# Designing an antibody Fv against a Spo0A C-terminal domain

Target, the sporulation initiation factor Spo0A C-terminal domain-containing protein of Evtepia gabavorous: MNAIIQDIMRPFGVTPRYAGFPMLVASVELYLEDPNRLSAVIDEIYKPAAKRCRCTSDNVERNIRTIIQQAWRKDPAKLREMAGYTLFTYPKVSEFIEIIAREAEKRKKSSV

Starting Fv: VH: QVQLVQSGAEVKKPGSSVKVSCKASGGSIRKLAISWVRQAPGQGLEWMGGITARRGITNYAQKFQGRVTITADESSAYMELSSLRSEDTAVYYCATDGNTPLMEGLAYWGQGTLVTVSS VL: DIQMTQSPSTLSASVGDRVTITCRASQNVFDFLAWYQQKPGKAPNLLIYKANELHTGVPSRFSGSGSGTEFTLTISSLQPDDLATYYCQQSYDLPTFGQGTKVEVK

Predicted complex (target, then binder):
Amino acid sequence: MNAIIQDIMRPFGVTPRYAGFPMLVASVELYLEDPNRLSAVIDEIYKPAAKRCRCTSDNVERNIRTIIQQAWRKDPAKLREMAGYTLFTYPKVSEFIEIIAREAEKRKKSSV
Amino acid sequence: QVQLVQSGAEVKKPGSSVKVSCKASGGSIRKLAISWVRQAPGQGLEWMGGITARRGITNYAQKFQGRVTITADESSAYMELSSLRSEDTAVYYCATDGNTPLMEGLAYWGQGTLVTVSS
Amino acid sequence: DIQMTQSPSTLSASVGDRVTITCRASQNVFDFLAWYQQKPGKAPNLLIYKANELHTGVPSRFSGSGSGTEFTLTISSLQPDDLATYYCQQSYDLPTFGQGTKVEVK
């Protein structure tokens, strides 16, 4: 999962040096285990990811938002393409987790 | 190439609501994201909100949150503004970027719909 | 919401003049800036997107510059057809427009 998300994020200039990168990976993994976690994103995604990354749930949200804004600034058209719908602004963290998870799943299926 | 066609002008009383429609000429709006922009007489442009028609995902400007509802079906997008006041008298436009990955501006606009709110 | 402020509000110029309109954002919008032209009774027309990219069919006398919080629309040699109101619009966050700049013949 880490390597796949690195490849997804590299065109946006986002590398594992971003504090939010391991938080994004953890959040995507938690979503893929149970997509229903997005219905209670703070308790089901941010808090477990924060525990994994030894930070707070506010840190998870804020640092992933930094990644989102970098990706939006770098290539908004590619974010729209990956989302499969038009974005009127940079996506919310929960939306972004879903977008990245779907792209990661597509790439896993393509390697079969 | 996208052509947006809007419903006709309306005259409304204060406290009522109005629903303006927007249709892509000769086709479906399913692949489009539709923005709604209004302009009061002699005033500037004001973005009200938008919808990603295929997904039904909406975003609203803070000023209109709670009064505006944007919806879509397969052929049309709709903007409903409730609790109308005289300052809501304006031309209401629908607009889109044409669903191109490189377009970041509103390239295609409807003809506009005049909504007049008077007693 | 990000506030967009244009200056001047009204500008009088002669045909052939170089015209400059400025737009200031209340916070960094990077290059997420579009310019529109609107003539009376008509819908706006997109001129420039991404701060400096000319929309298809827009005359080359139009140009955009700037990034971050300060942006400029320039008309290198004003033509009669350019008499209109001009709007900037940011799209980094939910879209907001500047208040407009009316360009008139002197």
């Amino acid at each position: 999962m880490n390597a796949i998300i690195q490849d997804i994020m590299r065109p946006f200039g986002v590398t594992p040096r971003y504090a939010g990168f391991p938080m994004l990976v953890a959040s995507v993994e938690l979503y893929l285990e149970d997509p229903n976690r997005l219905s209670a994103v703070i308790d089901e995604i941010y808090k477990p990811a924060a525990k994994r990354c030894r930070c707070t749930s506010d840190n998870v949200e804020r640092n992933i938002r930094t990644i989102i804004q970098q990706a939006w600034r770098k290539d908004p058209a590619k974010l729209r393409e990956m989302a499969g719908y038009t974005l009127f602004t940079y996506p919310k963290v929960s939306e972004f987790i879903e977008i990245i998870a779907r792209e990661a799943e597509k790439r896993k299926k393509s390697s079969v | 190439q996208v052509q947006l066609v809007q419903s006709g002008a309306e005259v409304k009383k204060p406290g009522s609501s109005v629903k303006v429609s927007c249709k892509a000429s000769g086709g479906s709006i399913r692949k489009l994201a539709i923005s709604w922009v209004r302009q009061a007489p002699g005033q500037g442009l004001e973005w009200m909100g938008g919808i990603t028609a295929r997904r039904g995902i909406t975003n609203y400007a803070q000023k209109f949150q709670g009064r505006v509802t944007i919806t879509a079906d397969e052929s049309s997008a709709y903007m409903e503004l409730s609790s109308l006041r005289s300052e809501d008298t304006a031309v209401y436009y629908c607009a889109t970027d044409g669903n191109t990955p490189l377009m970041e501006g509103l390239a295609y606009w409807g003809q506009g719909t005049l909504v007049t709110v008077s007693s | 919401d990000i506030q967009m402020t244009q200056s001047p509000s009204t500008l009088s110029a002669s045909v052939g003049d170089r015209v400059t309109i400025t737009c200031r954002a209340s916070q960094n919008v990077f290059d997420f800036l579009a310019w529109y032209q609107q003539k009376p009774g008509k819908a706006p027309n997109l001129l420039i997107y991404k701060a400096n990219e000319l929309h298809t069919g827009v005359p080359s006398r139009f140009s955009g510059s700037g990034s971050g919080t300060e942006f400029t629309l320039t008309i290198s040699s004003l033509q009669p057809d350019d008499l209109a109101t001009y709007y900037c619009q940011q799209s980094y966050d939910l879209p907001t427009f500047g208040q407009g700049t009316k360009v008139e013949v002197k």

The site includes a target loop carrying Y85, T86, F88 and T89, plus helical residues such as W72, R73 and R80. Numbering is sequential along each chain, with no antibody scheme applied. Every structure and outcome here is computed, and none is measured. Each trial edits the best design so far, called the parent.

## Trial 1

Q: Heavy-chain D97 forms a salt bridge with target R80, while heavy-chain E104 grazes target P76. What does D97E + E104Y do?

A: It brings a predicted gain and becomes the parent. E97 has no steady contact, but Y104 lies against R80. Aromatic rings suit arginine's flat guanidinium group, which may outweigh the lost bridge, though neither edit is tested alone.

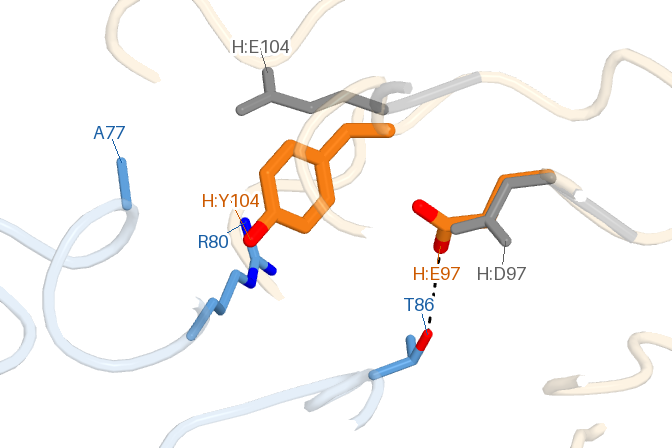
Heavy-chain D97E + E104Y near target A77, R80 and T86, with old side chains gray, new ones orange and target residues blue. Each close-up shows one of several predicted models, with close polar atoms joined by dashes; the discussion ignores those that don't recur across predictions.

## Trial 2

Q: Heavy-chain Y104 rests on target R80, and light-chain F30 brushes target R73. How does heavy-chain Y104N + light-chain F30Y compare?

A: The prediction is about level, so the parent stays. N104 hydrogen-bonds to R80 and the target backbone at L87 and F88, while Y30 packs and hydrogen-bonds with R73. These bonds may only offset the loss of the ring at 104 and of heavy-chain T52's bond to target T86.

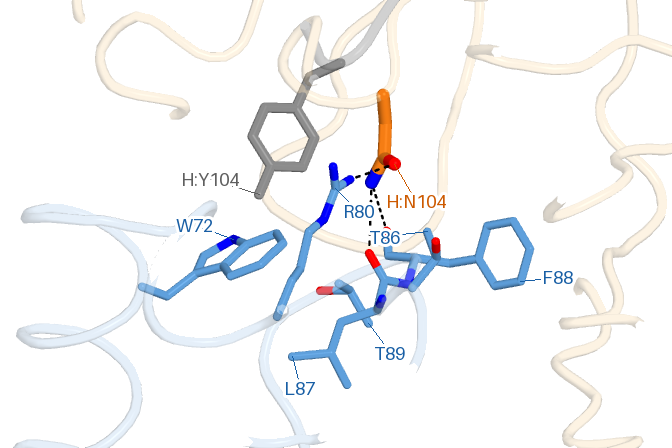
Heavy-chain Y104N with target W72, R80 and T86 through T89.

## Trial 3

Q: Light-chain Y92 sits against target W72. What follows from removing its hydroxyl with Y92F?

A: There is no clear predicted change, and the parent is kept. F92 meets target Q69, W72, R73 and Y90, and its backbone hydrogen-bonds to target W72 and T89. The hydroxyl appears dispensable here.

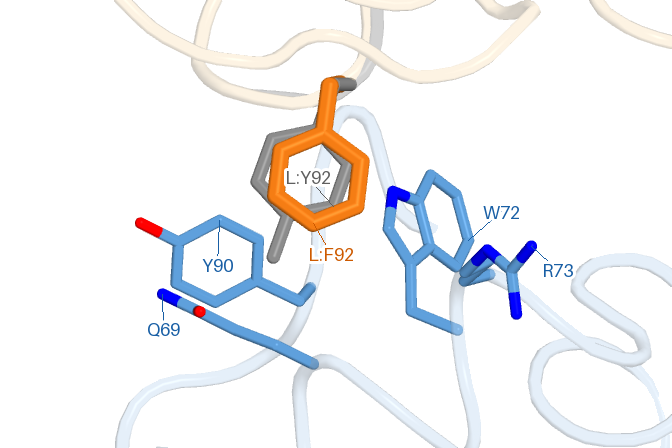
Light-chain Y92F among target Q69, W72, R73 and Y90.

## Trial 4

Q: Heavy-chain T52 touches target Y85 and hydrogen-bonds to the backbone of target T86. What is the effect of T52V?

A: A predicted gain makes this the new parent. V52 gives up the hydrogen bond and packs against both residues. Heavy-chain P101 now meets Y85, and heavy-chain L102 and M103 meet target R80. Valine is threonine's nonpolar look-alike, and it probably helps these hydrophobic side chains settle together on the target.

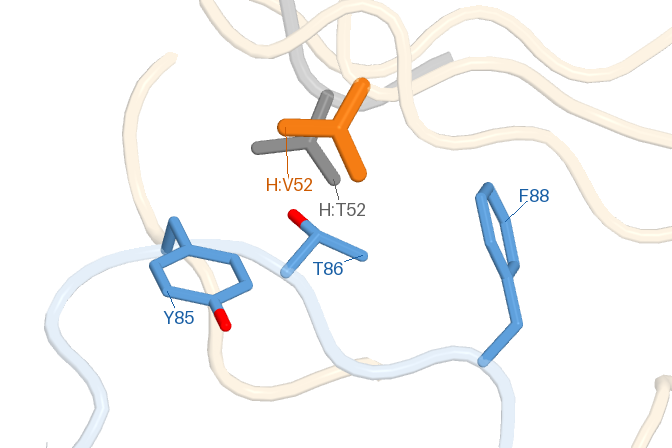
Heavy-chain T52V beside target Y85, T86 and F88.

## Trial 5

Q: Heavy-chain G50 skims target F88, and light-chain F30 now rests on target P76. How does heavy-chain G50S + light-chain F30I fare?

A: The pair is dropped after a predicted loss. S50 presses on F88 and I30 retains P76, but heavy-chain V52, P101 and M103 lose contacts with target T86, Y85 and R80, respectively. Serine may crowd the loop, although I30 could share the blame.

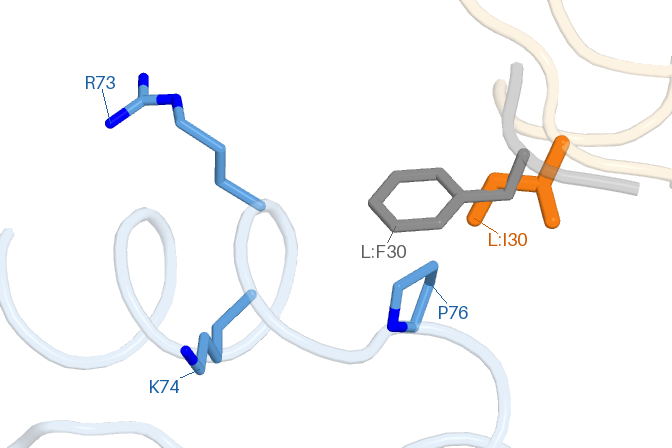
Light-chain F30I near target R73, K74 and P76.

## Trial 6

Q: Heavy-chain S35 hardly reaches target F88. Heavy-chain R55 lies on target Y85 and forms a salt bridge with target E98, close to the like-charged target R102. What does S35G + R55Q do?

A: The predicted loss is large, and the parent stands. G35 remains marginal, while Q55 keeps Y85 but loses the bridge. Packing by heavy-chain V52, P101 and M103 also thins. Attraction to E98 may matter more than repulsion from R102, but S35G is a confounder.

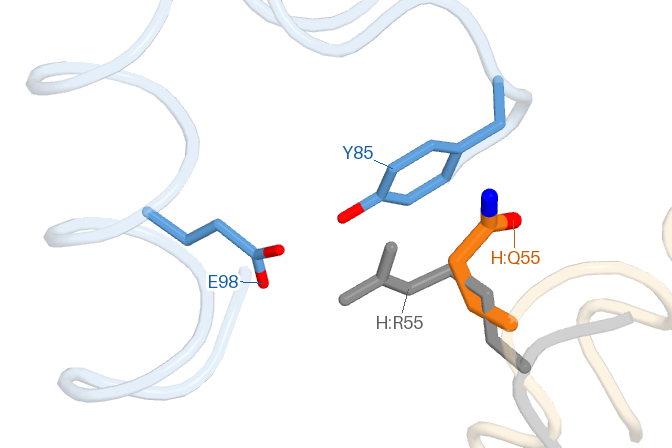
Heavy-chain R55Q with target Y85 and E98.

## Trial 7

Q: Heavy-chain L102 covers target R80 and E81. What happens with L102P?

A: This edit alone causes a large predicted loss and is discarded. P102 only grazes target A77, the pose shifts, and heavy-chain R55 loses its bridge to target E98. Proline lacks leucine's reach and restricts the backbone, so it probably both removes packing and reshapes CDR-H3.

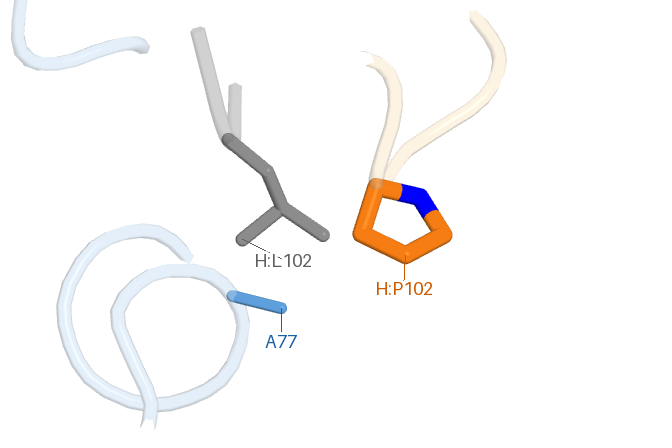
Heavy-chain L102P near target A77.

## Trial 8

Q: Heavy-chain A33 touches target T86, and heavy-chain R55 engages target Y85 and E98. How does A33P + R55G compare?

A: A large predicted loss leaves the parent in place. P33 reaches target T86 and F88, but G55 holds nothing steadily, and heavy-chain V52 and P101 leave Y85. Together with trial 6, this suggests that R55 is an anchor, though both replacements come with another edit.

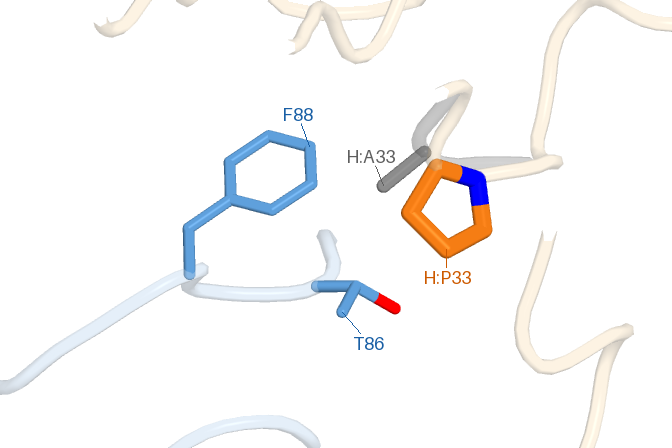
Heavy-chain A33P against target T86 and F88.

## Trial 9

Q: Heavy-chain M103 spans target R80, T86 and F88, while light-chain F30 meets target P76. What comes of heavy-chain M103L + light-chain F30D?

A: Predicted binding barely moves, and neither edit is kept. L103 preserves methionine's contacts, whereas D30 scarcely reaches P76. Leucine can apparently fill the same space in this setting, and the ring at 30 seems inessential.

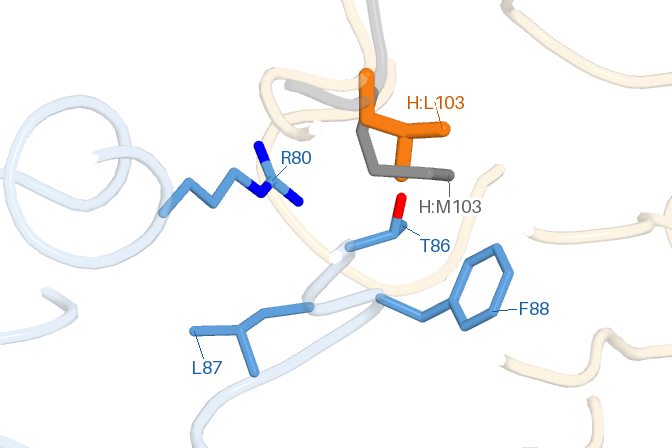
Heavy-chain M103L among target R80, T86, L87 and F88.

## Trial 10

Q: Heavy-chain P101 lies along target G84, Y85 and T86, with light-chain F30 on target P76. What does heavy-chain P101S + light-chain F30Y do?

A: It gives a predicted loss, so the parent remains. Y30 again bonds to target R73, but S101 just brushes target A77, and heavy-chain L102 leaves target R80 and E81. Since F30Y belongs to a neutral pair in trial 2, losing proline's packing and rigidity is the likelier cause.

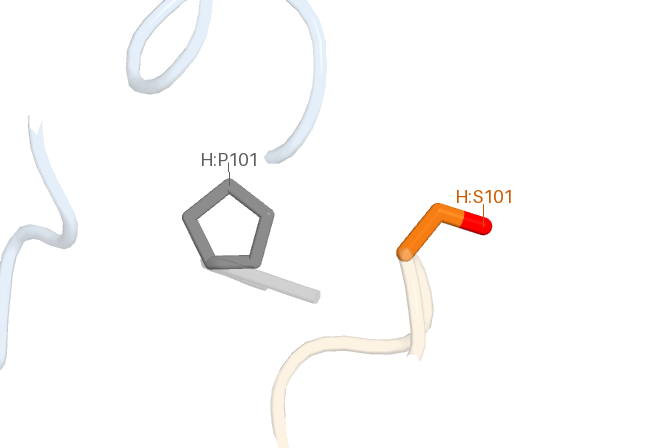
Heavy-chain P101S, with no target residue close enough to draw.

## Trial 11

Q: Neither heavy-chain N99 nor light-chain D31 touches the target steadily. How does heavy-chain N99E + light-chain D31N fare?

A: The result is a predicted gain, and both edits join the parent. Neither new residue makes a steady contact, so the contacts leave this unexplained. The pair relocates a negative charge, which might act at a distance.

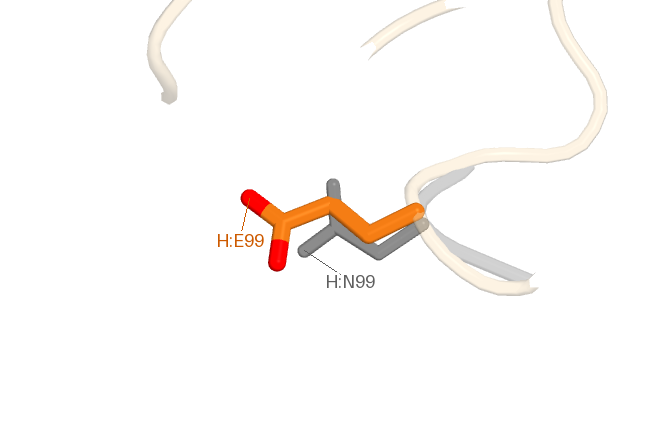
Heavy-chain N99E, with no target residue near enough to show.

## Trial 12

Q: Heavy-chain S35 lies at the fringe of target F88, and heavy-chain P101 rests on target Y85 and T86. What follows from S35R + P101S?

A: With a large predicted loss, the variant is set aside. Its placement is too uncertain to read contacts from. Arginine may be too bulky for position 35, compounding the suspected cost of P101S.

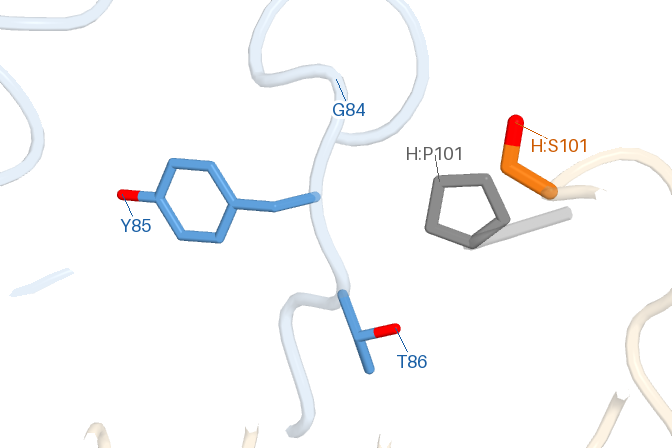
Heavy-chain P101S laid onto the parent's pose, by target G84, Y85 and T86.

## Trial 13

Q: In this parent, heavy-chain Y104 only grazes target A77. What is the effect of Y104L?

A: It produces a predicted loss and is not kept. L104 settles on target T86 and F88, while heavy-chain L102 loses target R80 and E81. Leucine may pull CDR-H3 out of position. Unlike tyrosine, or the asparagine tolerated in trial 2, its side chain cannot hydrogen-bond.

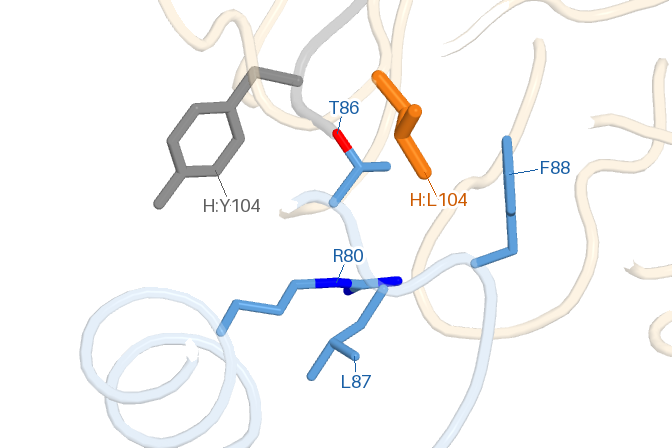
Heavy-chain Y104L with target R80, T86, L87 and F88.

## Trial 14

Q: Heavy-chain I51 makes only glancing contact with target F88. What does I51F do?

A: Neither gain nor loss is predicted, and the parent continues. F51 is equally peripheral, while heavy-chain V52 picks up F88 and heavy-chain L102 releases target E81. The extra bulk probably points away from the interface.

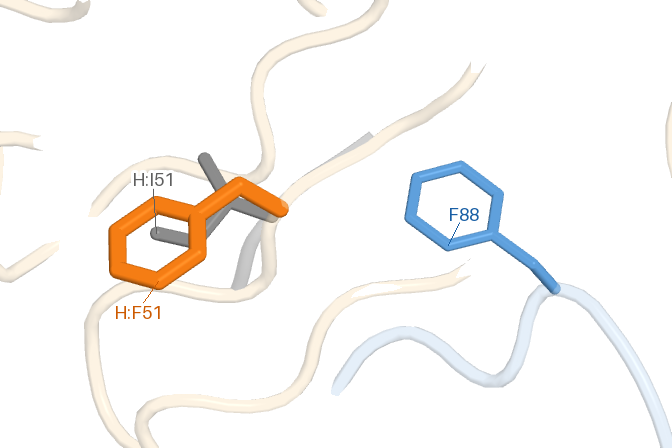
Heavy-chain I51F near target F88.

## Trial 15

Q: Heavy-chain M103 contacts target R80, T86 and F88. Light-chain L94 packs against target F88 and T89 and shares a backbone hydrogen bond with F88. How does heavy-chain M103L + light-chain L94N compare?

A: A large predicted loss rules the pair out. N94 keeps only the backbone bond, and L103 has no steady contact. M103L is tolerated in trial 9, albeit in an earlier parent, so the likelier fault is a polar amide where F88 needs hydrophobic cover.

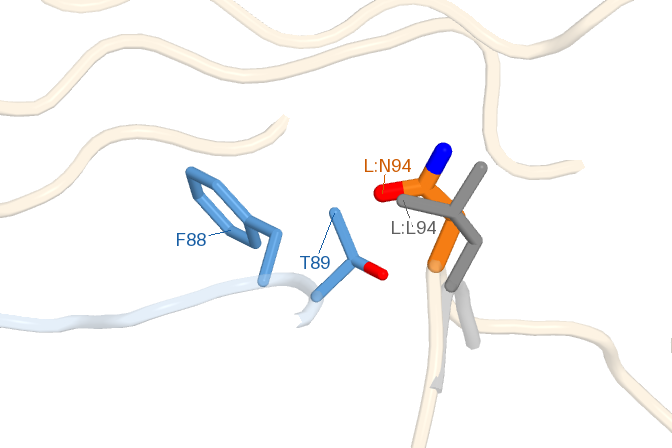
Light-chain L94N beside target F88 and T89.

## Trial 16

Q: Heavy-chain N59 touches target F88, and light-chain F30 touches target P76. What happens with heavy-chain N59W + light-chain F30M?

A: The parent survives, as this is a predicted loss. W59 reaches target F88 and T89, and M30 retains P76. The contacts do not explain the decline, though tryptophan may be too large here.

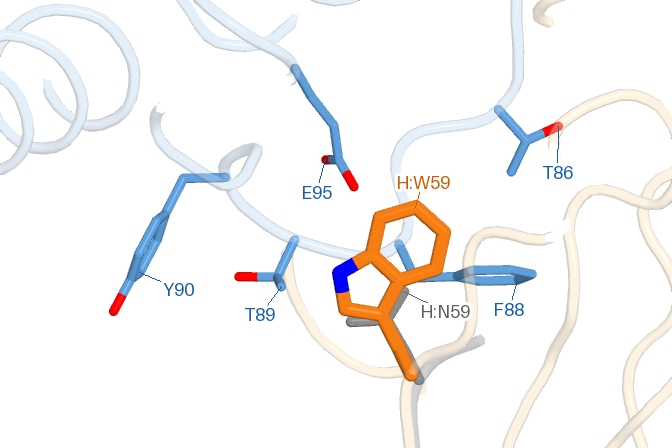
Heavy-chain N59W with target T86, F88, T89, Y90 and E95.

## The resulting design

The best design comes from trial 11 and carries heavy-chain T52V + D97E + N99E + E104Y with light-chain D31N. It shows a large predicted gain over the start, with a confidently modelled interface.

Final Fv: VH: QVQLVQSGAEVKKPGSSVKVSCKASGGSIRKLAISWVRQAPGQGLEWMGGIVARRGITNYAQKFQGRVTITADESSAYMELSSLRSEDTAVYYCATEGETPLMYGLAYWGQGTLVTVSS VL: DIQMTQSPSTLSASVGDRVTITCRASQNVFNFLAWYQQKPGKAPNLLIYKANELHTGVPSRFSGSGSGTEFTLTISSLQPDDLATYYCQQSYDLPTFGQGTKVEVK

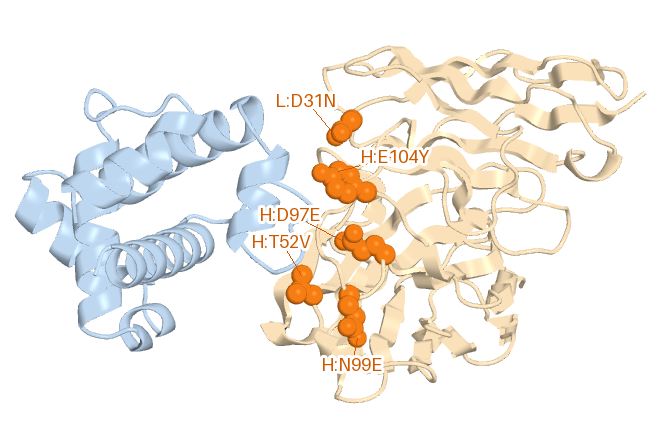
The final complex, with the target pale blue, the binder pale orange and side chains changed from the start as orange spheres.

## What this target wants

The predictions favor close, largely nonpolar packing around the target's Y85–T89 loop. Heavy-chain V52 and P101 cover target Y85 and T86, while heavy-chain M103 and light-chain L94 cover target F88. Heavy-chain L102 reaches target R80 and E81, and heavy-chain R55 supplies a long, positive side chain for target Y85 and E98. Light-chain 92 accepts tyrosine or phenylalanine against target W72, and light-chain 30 seems fairly permissive.

The clearest edits to avoid are proline at heavy-chain 102 and leucine at heavy-chain 104. Paired edits also argue, less firmly, against replacing heavy-chain R55 or P101, making light-chain 94 polar, or enlarging heavy-chain 35, 50 or 59 near target F88. An added contact can come with a predicted loss, especially when neighboring residues lose their packing.